The starting design was an 85-residue helical minibinder, modelled against an HTH marR-type domain-containing protein from Fodinibius. It lay across the target's strands and the loops and helices beside them.

Target sequence: MPILYSKGNISMNLHQKLYCETTGCRMAYVVKEIIRSLKKRFVEEDIDLTVEQFFILNILDNEDGLILQELAEIVDRDKSAVLRHIDGLEENHFVTRVQDESDKRQKILLITKPGMKTLEKARAVDQQLDKEINAEVENIETKEFEDALAKMYQFLSNQ

Starting binder sequence: DPPFKDDESAAAALLGLLRDMFSAKILRKLYIRFKRGDSRKQRRLIRALLRLVEKELKRSNFSAEEKAIKRAIIEAIRKYLEENQ

Modelled complex:
Amino acid sequence: MPILYSKGNISMNLHQKLYCETTGCRMAYVVKEIIRSLKKRFVEEDIDLTVEQFFILNILDNEDGLILQELAEIVDRDKSAVLRHIDGLEENHFVTRVQDESDKRQKILLITKPGMKTLEKARAVDQQLDKEINAEVENIETKEFEDALAKMYQFLSNQ
Amino acid sequence: DPPFKDDESAAAALLGLLRDMFSAKILRKLYIRFKRGDSRKQRRLIRALLRLVEKELKRSNFSAEEKAIKRAIIEAIRKYLEENQ
């Protein structure tokens, strides 16, 4: 952001606030603003999810019967935080646990009908935000940007 | 009068009771997981689903008549499992 601000006082204020020398640091601030925007919109639409819970539901919808430990490894390496988010989802009846048939101590996570309805509402909000961001940054080569994101994710997740 | 002849018929009844809780997509995934398991794994899944149905019935605000029907099905499955251990 600071390098992109060749314009007056706005550049100086954002440079001071962001003060990020690397692309990775600037991306971290963009991610923080995306999350803050989603959280605000979830409140506005009466969606009873944290942004982290929205990500968890997305993974559960695309994966067949993940056990709790596998989910924690995909979402966040802080397993305690993932467990707390799952506990909240279960308390709201968005997710439930069923005992894994191959290991009595492990539980399969399943999305309920209320969970799916809430996920669909959250997806609509996320898609609307994505639409607004893409409109603001028009003329960017989207495919090239998405390819770079995928490569960065693959490199970092394999560490 | 035996209400269930095998584990598959008991599982089908349980999945029927879970239609209020899960989408058809999730119920289909559970059925596929059931069919892929051996008899021991199938029996464990039936017991887990039975516990889930009982928990949901306590939480729900179904009518007393609907709860009685569902409890009768649950008891029939429980009796089947007990008699076919």

At the centre, binder Met21, ending helix 1, and Phe22, in the following loop, covered a patch formed by target Thr96, Leu110, Ile111 and Thr112. Binder helix 2 added nonpolar contacts and salt bridges to target Asp61 and Asp64, while helix 3 reached target Thr96 and His93. All structures and binding outcomes here came from computation, not from measurement. Each trial mutated the incumbent, the best binder so far, and was judged against it.

Trial 1 combined p.Lys29Asn in helix 2 with p.Leu52Gln in helix 3. Lys29 had formed a salt bridge with target Asp64, and Leu52 had rested on target Thr96. The pair was predicted to diminish binding greatly, and no reliable pose emerged. Losing a charge pair or putting a polar amide at a nonpolar contact could have been responsible, but the trial could not separate them.

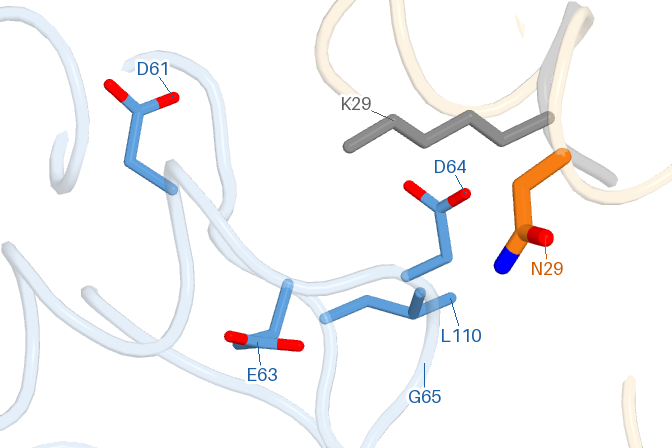
Binder p.Lys29Asn, laid onto the earlier pose near target Asp61, Asp64 and Leu110, with the old side chain gray, the new one orange and target residues blue. In every panel, a dashed line is a polar contact in that particular model; only those that persist from model to model count as bonds in the text.

Trial 2 introduced p.Ser23Thr in the loop and p.Arg44His in helix 3, where the old residues had only grazed target Lys113 and Ser102, respectively. This was predicted to boost binding, and the variant became the incumbent. Thr23 packed against target Met116, His44 settled on target Glu101 and Ser102, and binder Arg51 gained a salt bridge to Glu101. Threonine's extra methyl group and histidine's compact ring may each have improved the fit at the interface edges.

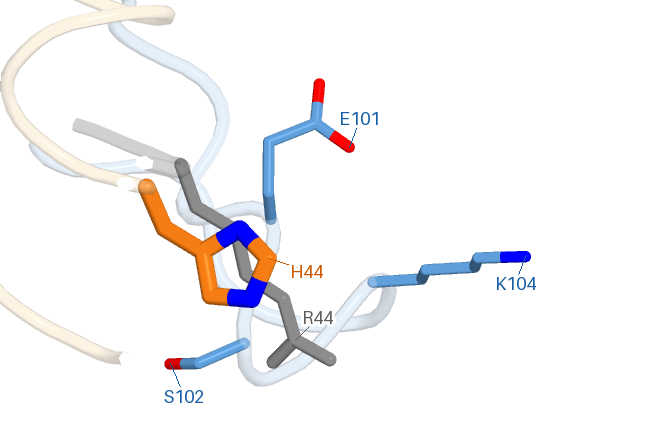
Binder p.Arg44His with target Glu101, Ser102 and Lys104.

Trial 3 paired p.Met21Ser with p.Ala76Gly in helix 4. Met21 had packed on target Thr96 and Thr112 and shared a backbone hydrogen bond with target Lys113; Ala76 had no lasting target contact. The change was predicted to be very harmful, leaving the binder without a dependable placement. Serine was probably too short to replace methionine's packing, although glycine might also have weakened helix 4.

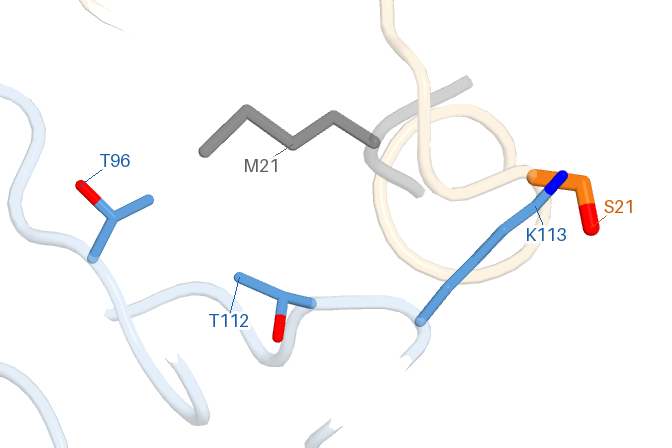
Binder p.Met21Ser, laid onto the earlier pose beside target Thr96, Thr112 and Lys113.

In trial 4, p.Leu30Gln altered a helix 2 residue lying on target Leu110, and p.Ala48Met enlarged a helix 3 residue that brushed target Val98 and Gln99. Binding was predicted to diminish. Met48 packed on Val98, but Gln30 held no steady contact and the pose shifted. Binder Leu52 and Lys55 found new partners, while Met21 left target Thr96 and Arg33 left target Ile108. Either the lost leucine or the added bulk could have displaced the binder.

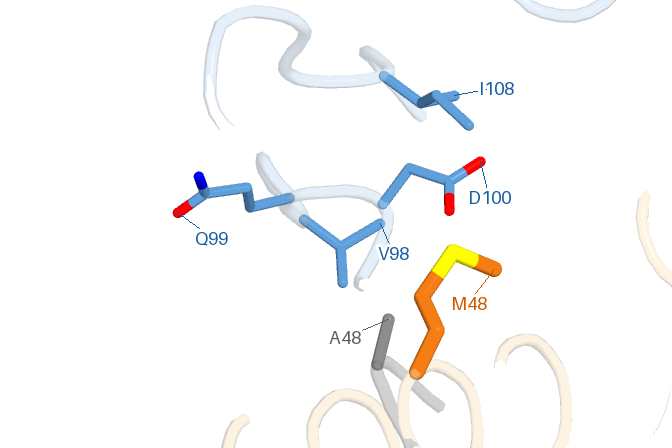
Binder p.Ala48Met with target Val98, Gln99, Asp100 and Ile108.

Trial 5 made p.Arg33Gln in helix 2 and p.Arg59Gln in helix 3. Arg33 had hydrogen-bonded to the backbone of target Gly65 and lain along target Ile108, while Arg59 had leaned on target His93. The mutations were predicted to be harmful. Gln33 only skimmed those partners and Gln59 had none that persisted, suggesting that arginine's reach mattered at one or both sites.

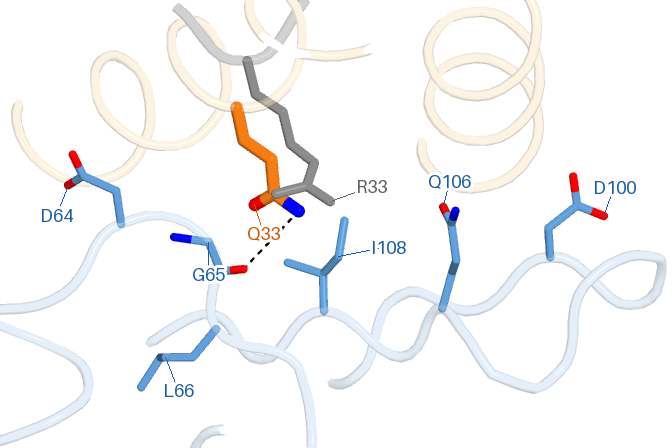
Binder p.Arg33Gln with target Asp64, Gly65, Asp100 and Ile108.

Trial 6 joined p.Asp20Glu in helix 1 to p.Arg51Tyr in helix 3. Asp20 had scarcely met target Lys113, whereas Arg51 had a salt bridge to target Glu101. The prediction was for diminished binding. Glu20 remained marginal, and Tyr51 made no stable contact. The likelier cost was exchanging a flexible, positive side chain for a neutral ring beside an acidic loop.

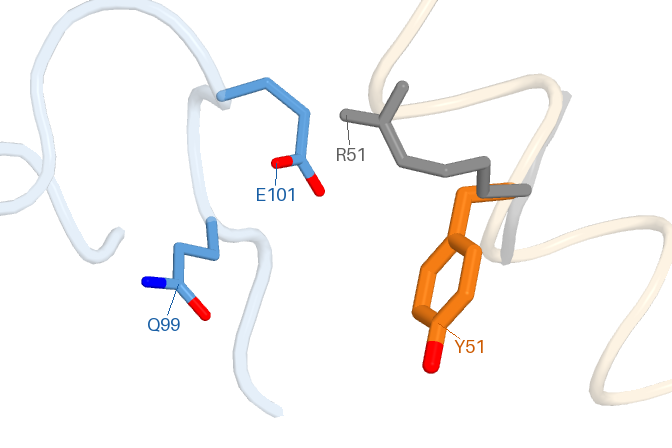
Binder p.Arg51Tyr with target Gln99 and Glu101.

Trial 7 tested p.Phe22Ile and p.Leu30Ile. Phe22 had covered target Thr96, Leu110, Ile111 and Thr112, and Leu30 also met Leu110. Together they were predicted to diminish binding severely, and the complex could not be modelled with confidence. Both positions stayed hydrophobic, so shape may have been the difficulty: isoleucine branches next to the backbone, which restricts its packing and suits a helix less well than leucine.

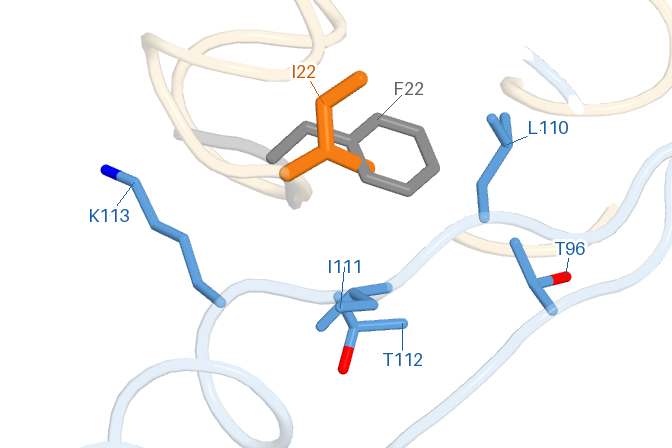
Binder p.Phe22Ile with target Thr96, Leu110, Ile111, Thr112 and Lys113.

Trial 8 brought p.Asp20His and p.Thr23Glu to residues that had grazed target Lys113 and packed on target Met116, respectively. They were predicted to be harmless but no help, so the incumbent stayed. His20 remained peripheral. Glu23 touched both Lys113 and Met116 but approached the like charge of target Glu120, and binder Lys25 lost its hydrogen bond to the backbone of target Asp61. Gains and losses may have cancelled.

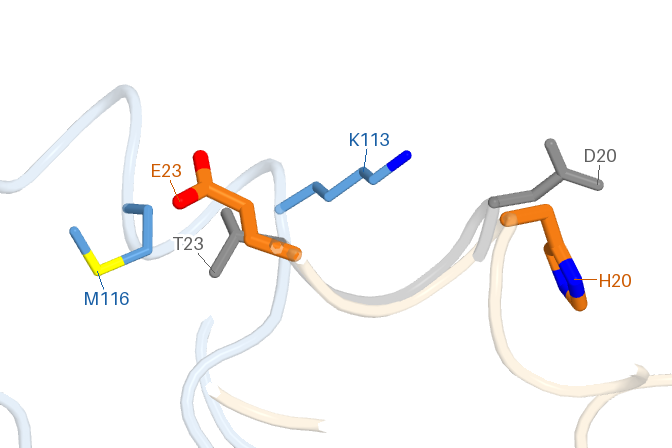
Binder p.Thr23Glu and p.Asp20His with target Lys113 and Met116.

Trial 9 coupled p.Arg19Met in helix 1 with p.Arg36Val in helix 2. Arg19 had a backbone hydrogen bond with target Lys113, and Arg36 lay just within reach of target Asp64. Predicted binding fell sharply, with no credible pose. These light contacts did not explain so large an effect. Valine's poor fit in helices, or the loss of positive charge near an acidic surface, might have contributed.

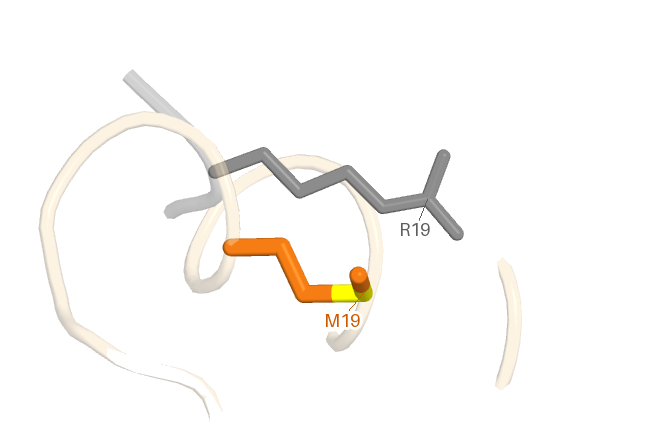
Binder p.Arg19Met, with no target residue near enough to draw.

Trial 10 comprised p.Met21Asp and p.Arg51Leu, replacing the methionine on target Thr96 and Thr112 and the arginine paired with target Glu101. The combination was predicted to be highly harmful, and the binder found no convincing position. Aspartate would put a charge where nonpolar packing had been, and leucine could not keep the salt bridge, so both were plausible causes.

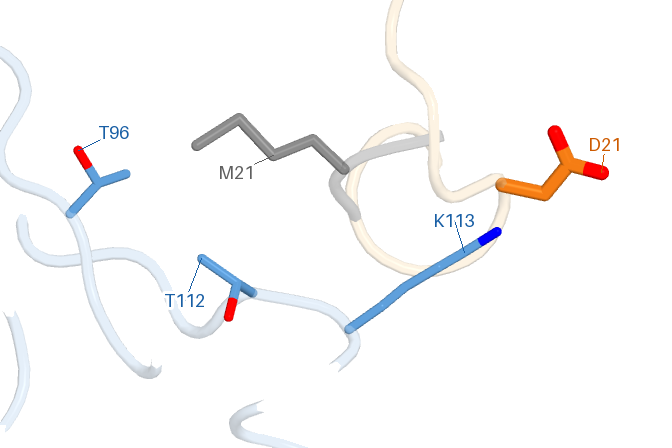
Binder p.Met21Asp, laid onto the earlier pose near target Thr96, Thr112 and Lys113.

Trial 11 made the conservative mutations p.Arg19Lys and p.Phe22Tyr, at the backbone link to target Lys113 and on the central patch around target Leu110. They were predicted to diminish binding. Lys19 kept the backbone bond. Tyr22 hydrogen-bonded to target Thr96, but neither it nor binder Met21 now packed on that residue. The added hydroxyl may have gained a polar bond at the expense of a snug nonpolar fit.

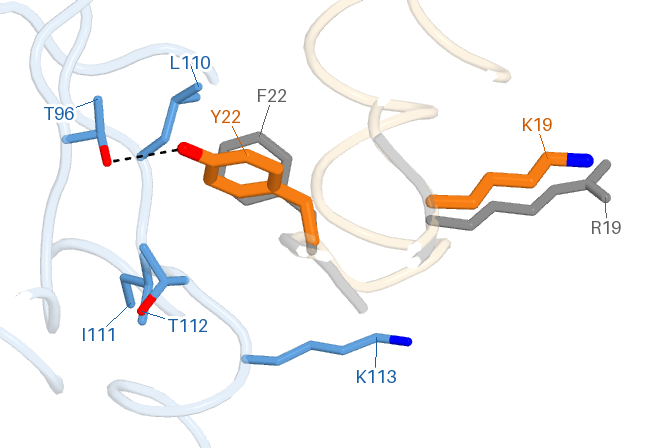
Binder p.Phe22Tyr and p.Arg19Lys with target Thr96, Leu110, Ile111, Thr112 and Lys113.

Trial 12 combined p.Met21Asn, at the contact with target Thr96 and Thr112, and p.Ala48Gly, at the faint contact with target Val98 and Gln99. A large loss of binding was predicted, and no trustworthy pose remained. Serine, aspartate and asparagine at position 21 had now all accompanied this result, each with a different second mutation. That pointed to a need for methionine's long, nonpolar side chain.

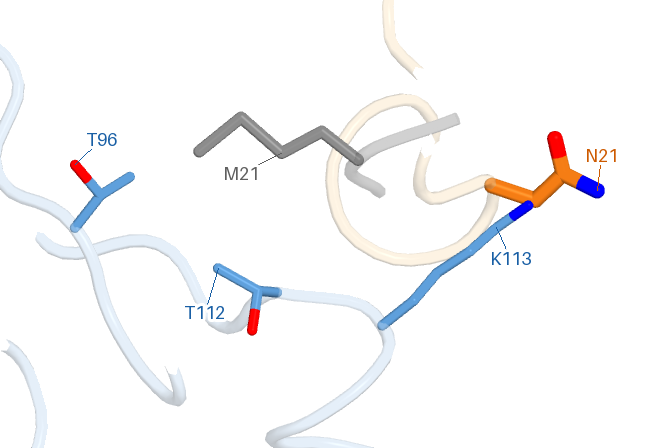
Binder p.Met21Asn, laid onto the earlier pose next to target Thr96, Thr112 and Lys113.

In trial 13, p.Asp20Pro changed the residue skirting target Lys113, and p.His44Ser removed the ring lying on target Glu101 and Ser102. Predicted binding was essentially unchanged, and the incumbent was kept. Pro20 stayed marginal, while Ser44 hydrogen-bonded to target Asp100 and the backbone of Glu101 and Ser102. Binder Arg51 and Leu52 gained contacts, but Met21 slipped off target Thr96. This target loop seemed to accept hydrogen bonds in place of ring packing.

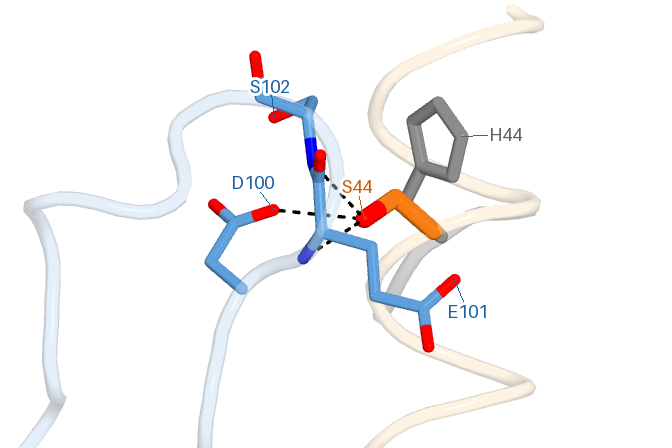
Binder p.His44Ser with target Asp100, Glu101 and Ser102.

Trial 14 placed p.Lys41Glu and p.Arg59Trp in helix 3. Lys41 had brushed target Ser102, and Arg59 had packed on target His93. The pair was predicted to be harmful. Glu41 made no steady contact, although Trp59 still lay on His93. Binder Lys55 gained bonds to target Glu90 and Thr96, but Met21 and Leu52 both lost their packing on Thr96. That loss, or the new negative charge near the acidic loop, may have outweighed the gains.

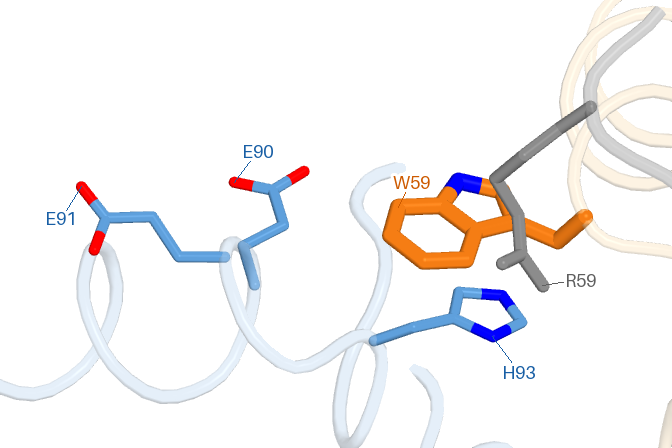
Binder p.Arg59Trp with target Glu90, Glu91 and His93.

Trial 15 put p.Ile26Val and p.Lys29Asn into helix 2. In the incumbent, Ile26 only grazed target Leu110 and Ile111, while Lys29 bonded to the backbone of target Asp61 and Glu63 and formed a salt bridge with Asp64. The mutations were predicted to be helpful and were carried forward. Val26 packed on Leu110, and Asn29 hydrogen-bonded to Asp64; the shorter side chains may have let the helix sit more comfortably. The salt bridge was evidently dispensable here, which cast suspicion on p.Leu52Gln in trial 1, though the backgrounds differed.

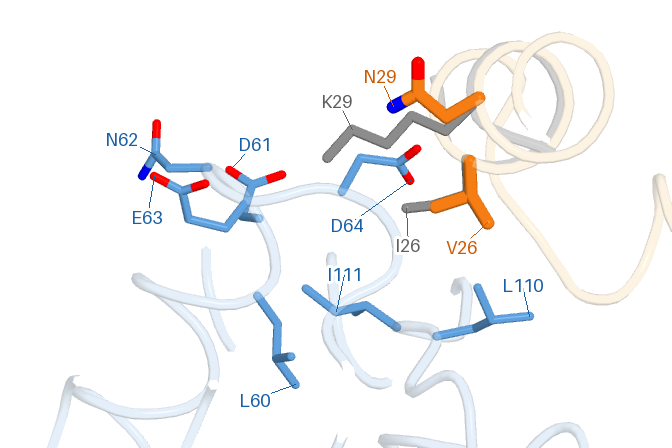
Binder p.Lys29Asn and p.Ile26Val with target Asp61, Glu63, Asp64, Leu110 and Ile111.

Trial 16 tested p.Arg19Ser and p.Ala48Gly. Arg19 had met target Lys113 through a backbone bond, and Ala48 had lightly touched target Val98 and Gln99. The variant was predicted to boost binding and replaced the incumbent. Both contacts persisted, but others rearranged. Binder Arg33 formed a salt bridge with target Asp100, on which His44 and Leu45 now packed, while Arg51 released target Glu101 and Val26 left target Leu110. Glycine may have made room for helix 3 to approach Asp100, although neither mutation was isolated. Its acceptance here further implicated p.Met21Asn in trial 12.

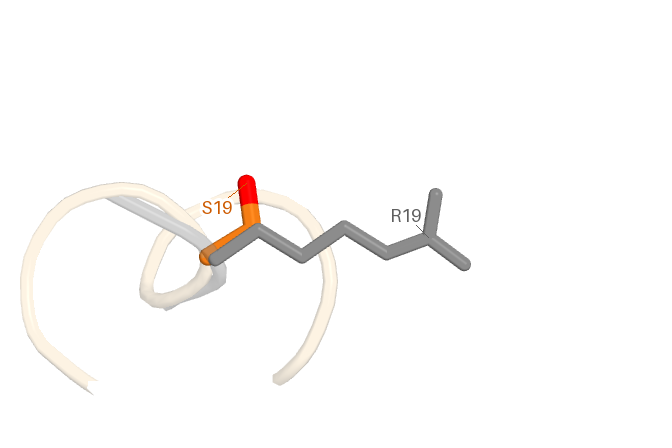
Binder p.Arg19Ser, with no target residue close enough to be shown.

Trial 17 paired p.Arg33Lys with p.Lys55Tyr in helix 3. Arg33 had engaged target Gly65, Asp100 and Ile108, and Lys55 had a salt bridge to target Glu90. Binding was predicted to diminish greatly. Lys33 kept only the Ile108 packing, Tyr55 had no lasting partner, and binder His44 and Leu45 came away from Asp100. Met21 also left target Thr96, and gains at binder Val26 and Arg59 did not compensate. Lysine apparently could not link two target loops as arginine's broad guanidinium group had, but the lost Glu90 bridge may have mattered too.

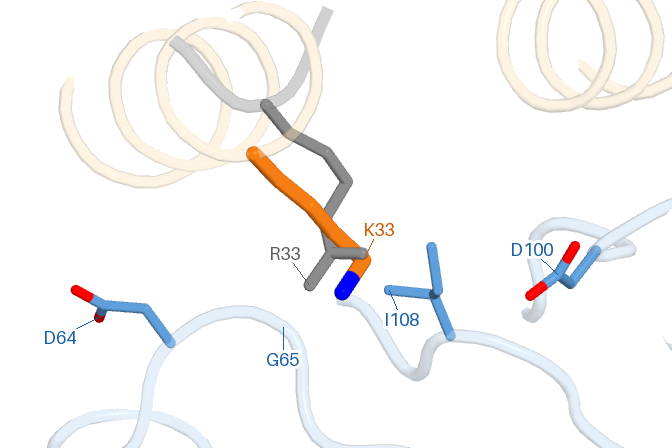
Binder p.Arg33Lys with target Asp64, Gly65, Asp100 and Ile108.

Trial 18 made p.Asp20Ala, at the fringe near target Lys113, and p.Phe22Leu, on the central patch around target Leu110. This was predicted to be harmless, with no real gain, and was not adopted. Ala20 stayed peripheral, and Leu22 kept target Leu110 and Thr112 but not Thr96 or Ile111. Binder Thr23 and Val26 gained packing, while Met21 and Leu52 lost some. Leucine, nonpolar and unbranched next to the backbone, seemed an adequate substitute for the ring.

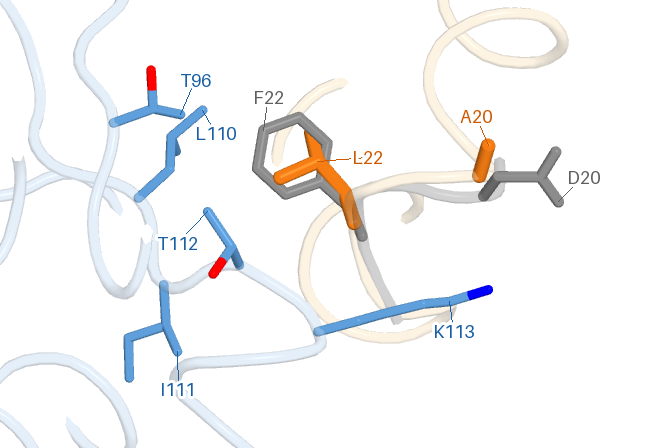
Binder p.Phe22Leu and p.Asp20Ala with target Thr96, Leu110, Ile111, Thr112 and Lys113.

The best design overall came from trial 16 and carried p.Arg19Ser, p.Ser23Thr, p.Ile26Val, p.Lys29Asn, p.Arg44His and p.Ala48Gly. It was predicted to bind far better than the starting design, with a confidently modelled interface.

Final binder sequence: DPPFKDDESAAAALLGLLSDMFTAKVLRNLYIRFKRGDSRKQRHLIRGLLRLVEKELKRSNFSAEEKAIKRAIIEAIRKYLEENQ

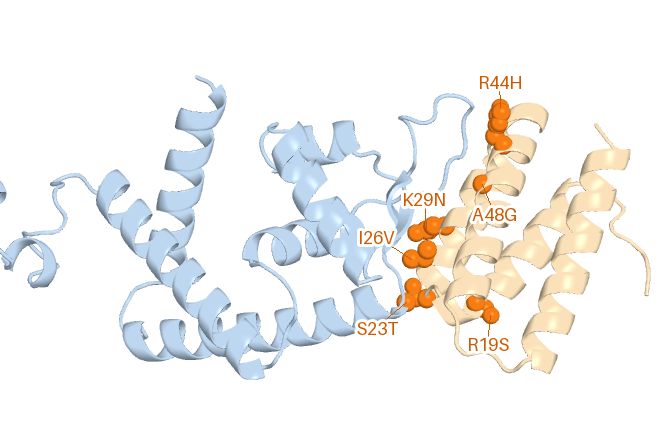
The final complex, with the target pale blue, the binder pale orange and the side chains that differ from the start as orange spheres.

For this target, the predictions favored a nonpolar centre over target Thr96, Val98, Leu110 and Thr112, supplied by binder Met21, Phe22 or leucine in its place, Leu30 and Leu52, beside backbone hydrogen bonds to target Lys113. Around it, they favored long, positive binder side chains: Lys25 for target Asp61, Arg33 for Gly65 and Asp100, Arg51 for the Gln99 to Glu101 stretch, Lys55 for Glu90 and Arg59 for His93. Compact residues suited binder positions 19, 26, 29, 44 and 48, threonine suited 23, and position 20 appeared tolerant.

Since mutations always came in pairs, the warnings were inferences. The clearest was against short, polar residues at binder position 21. The predictions also disfavored designs with polar groups added to the nonpolar centre, isoleucine at both 22 and 30, a shorter side chain at 33, or aromatic rings replacing the positive residues of helix 3.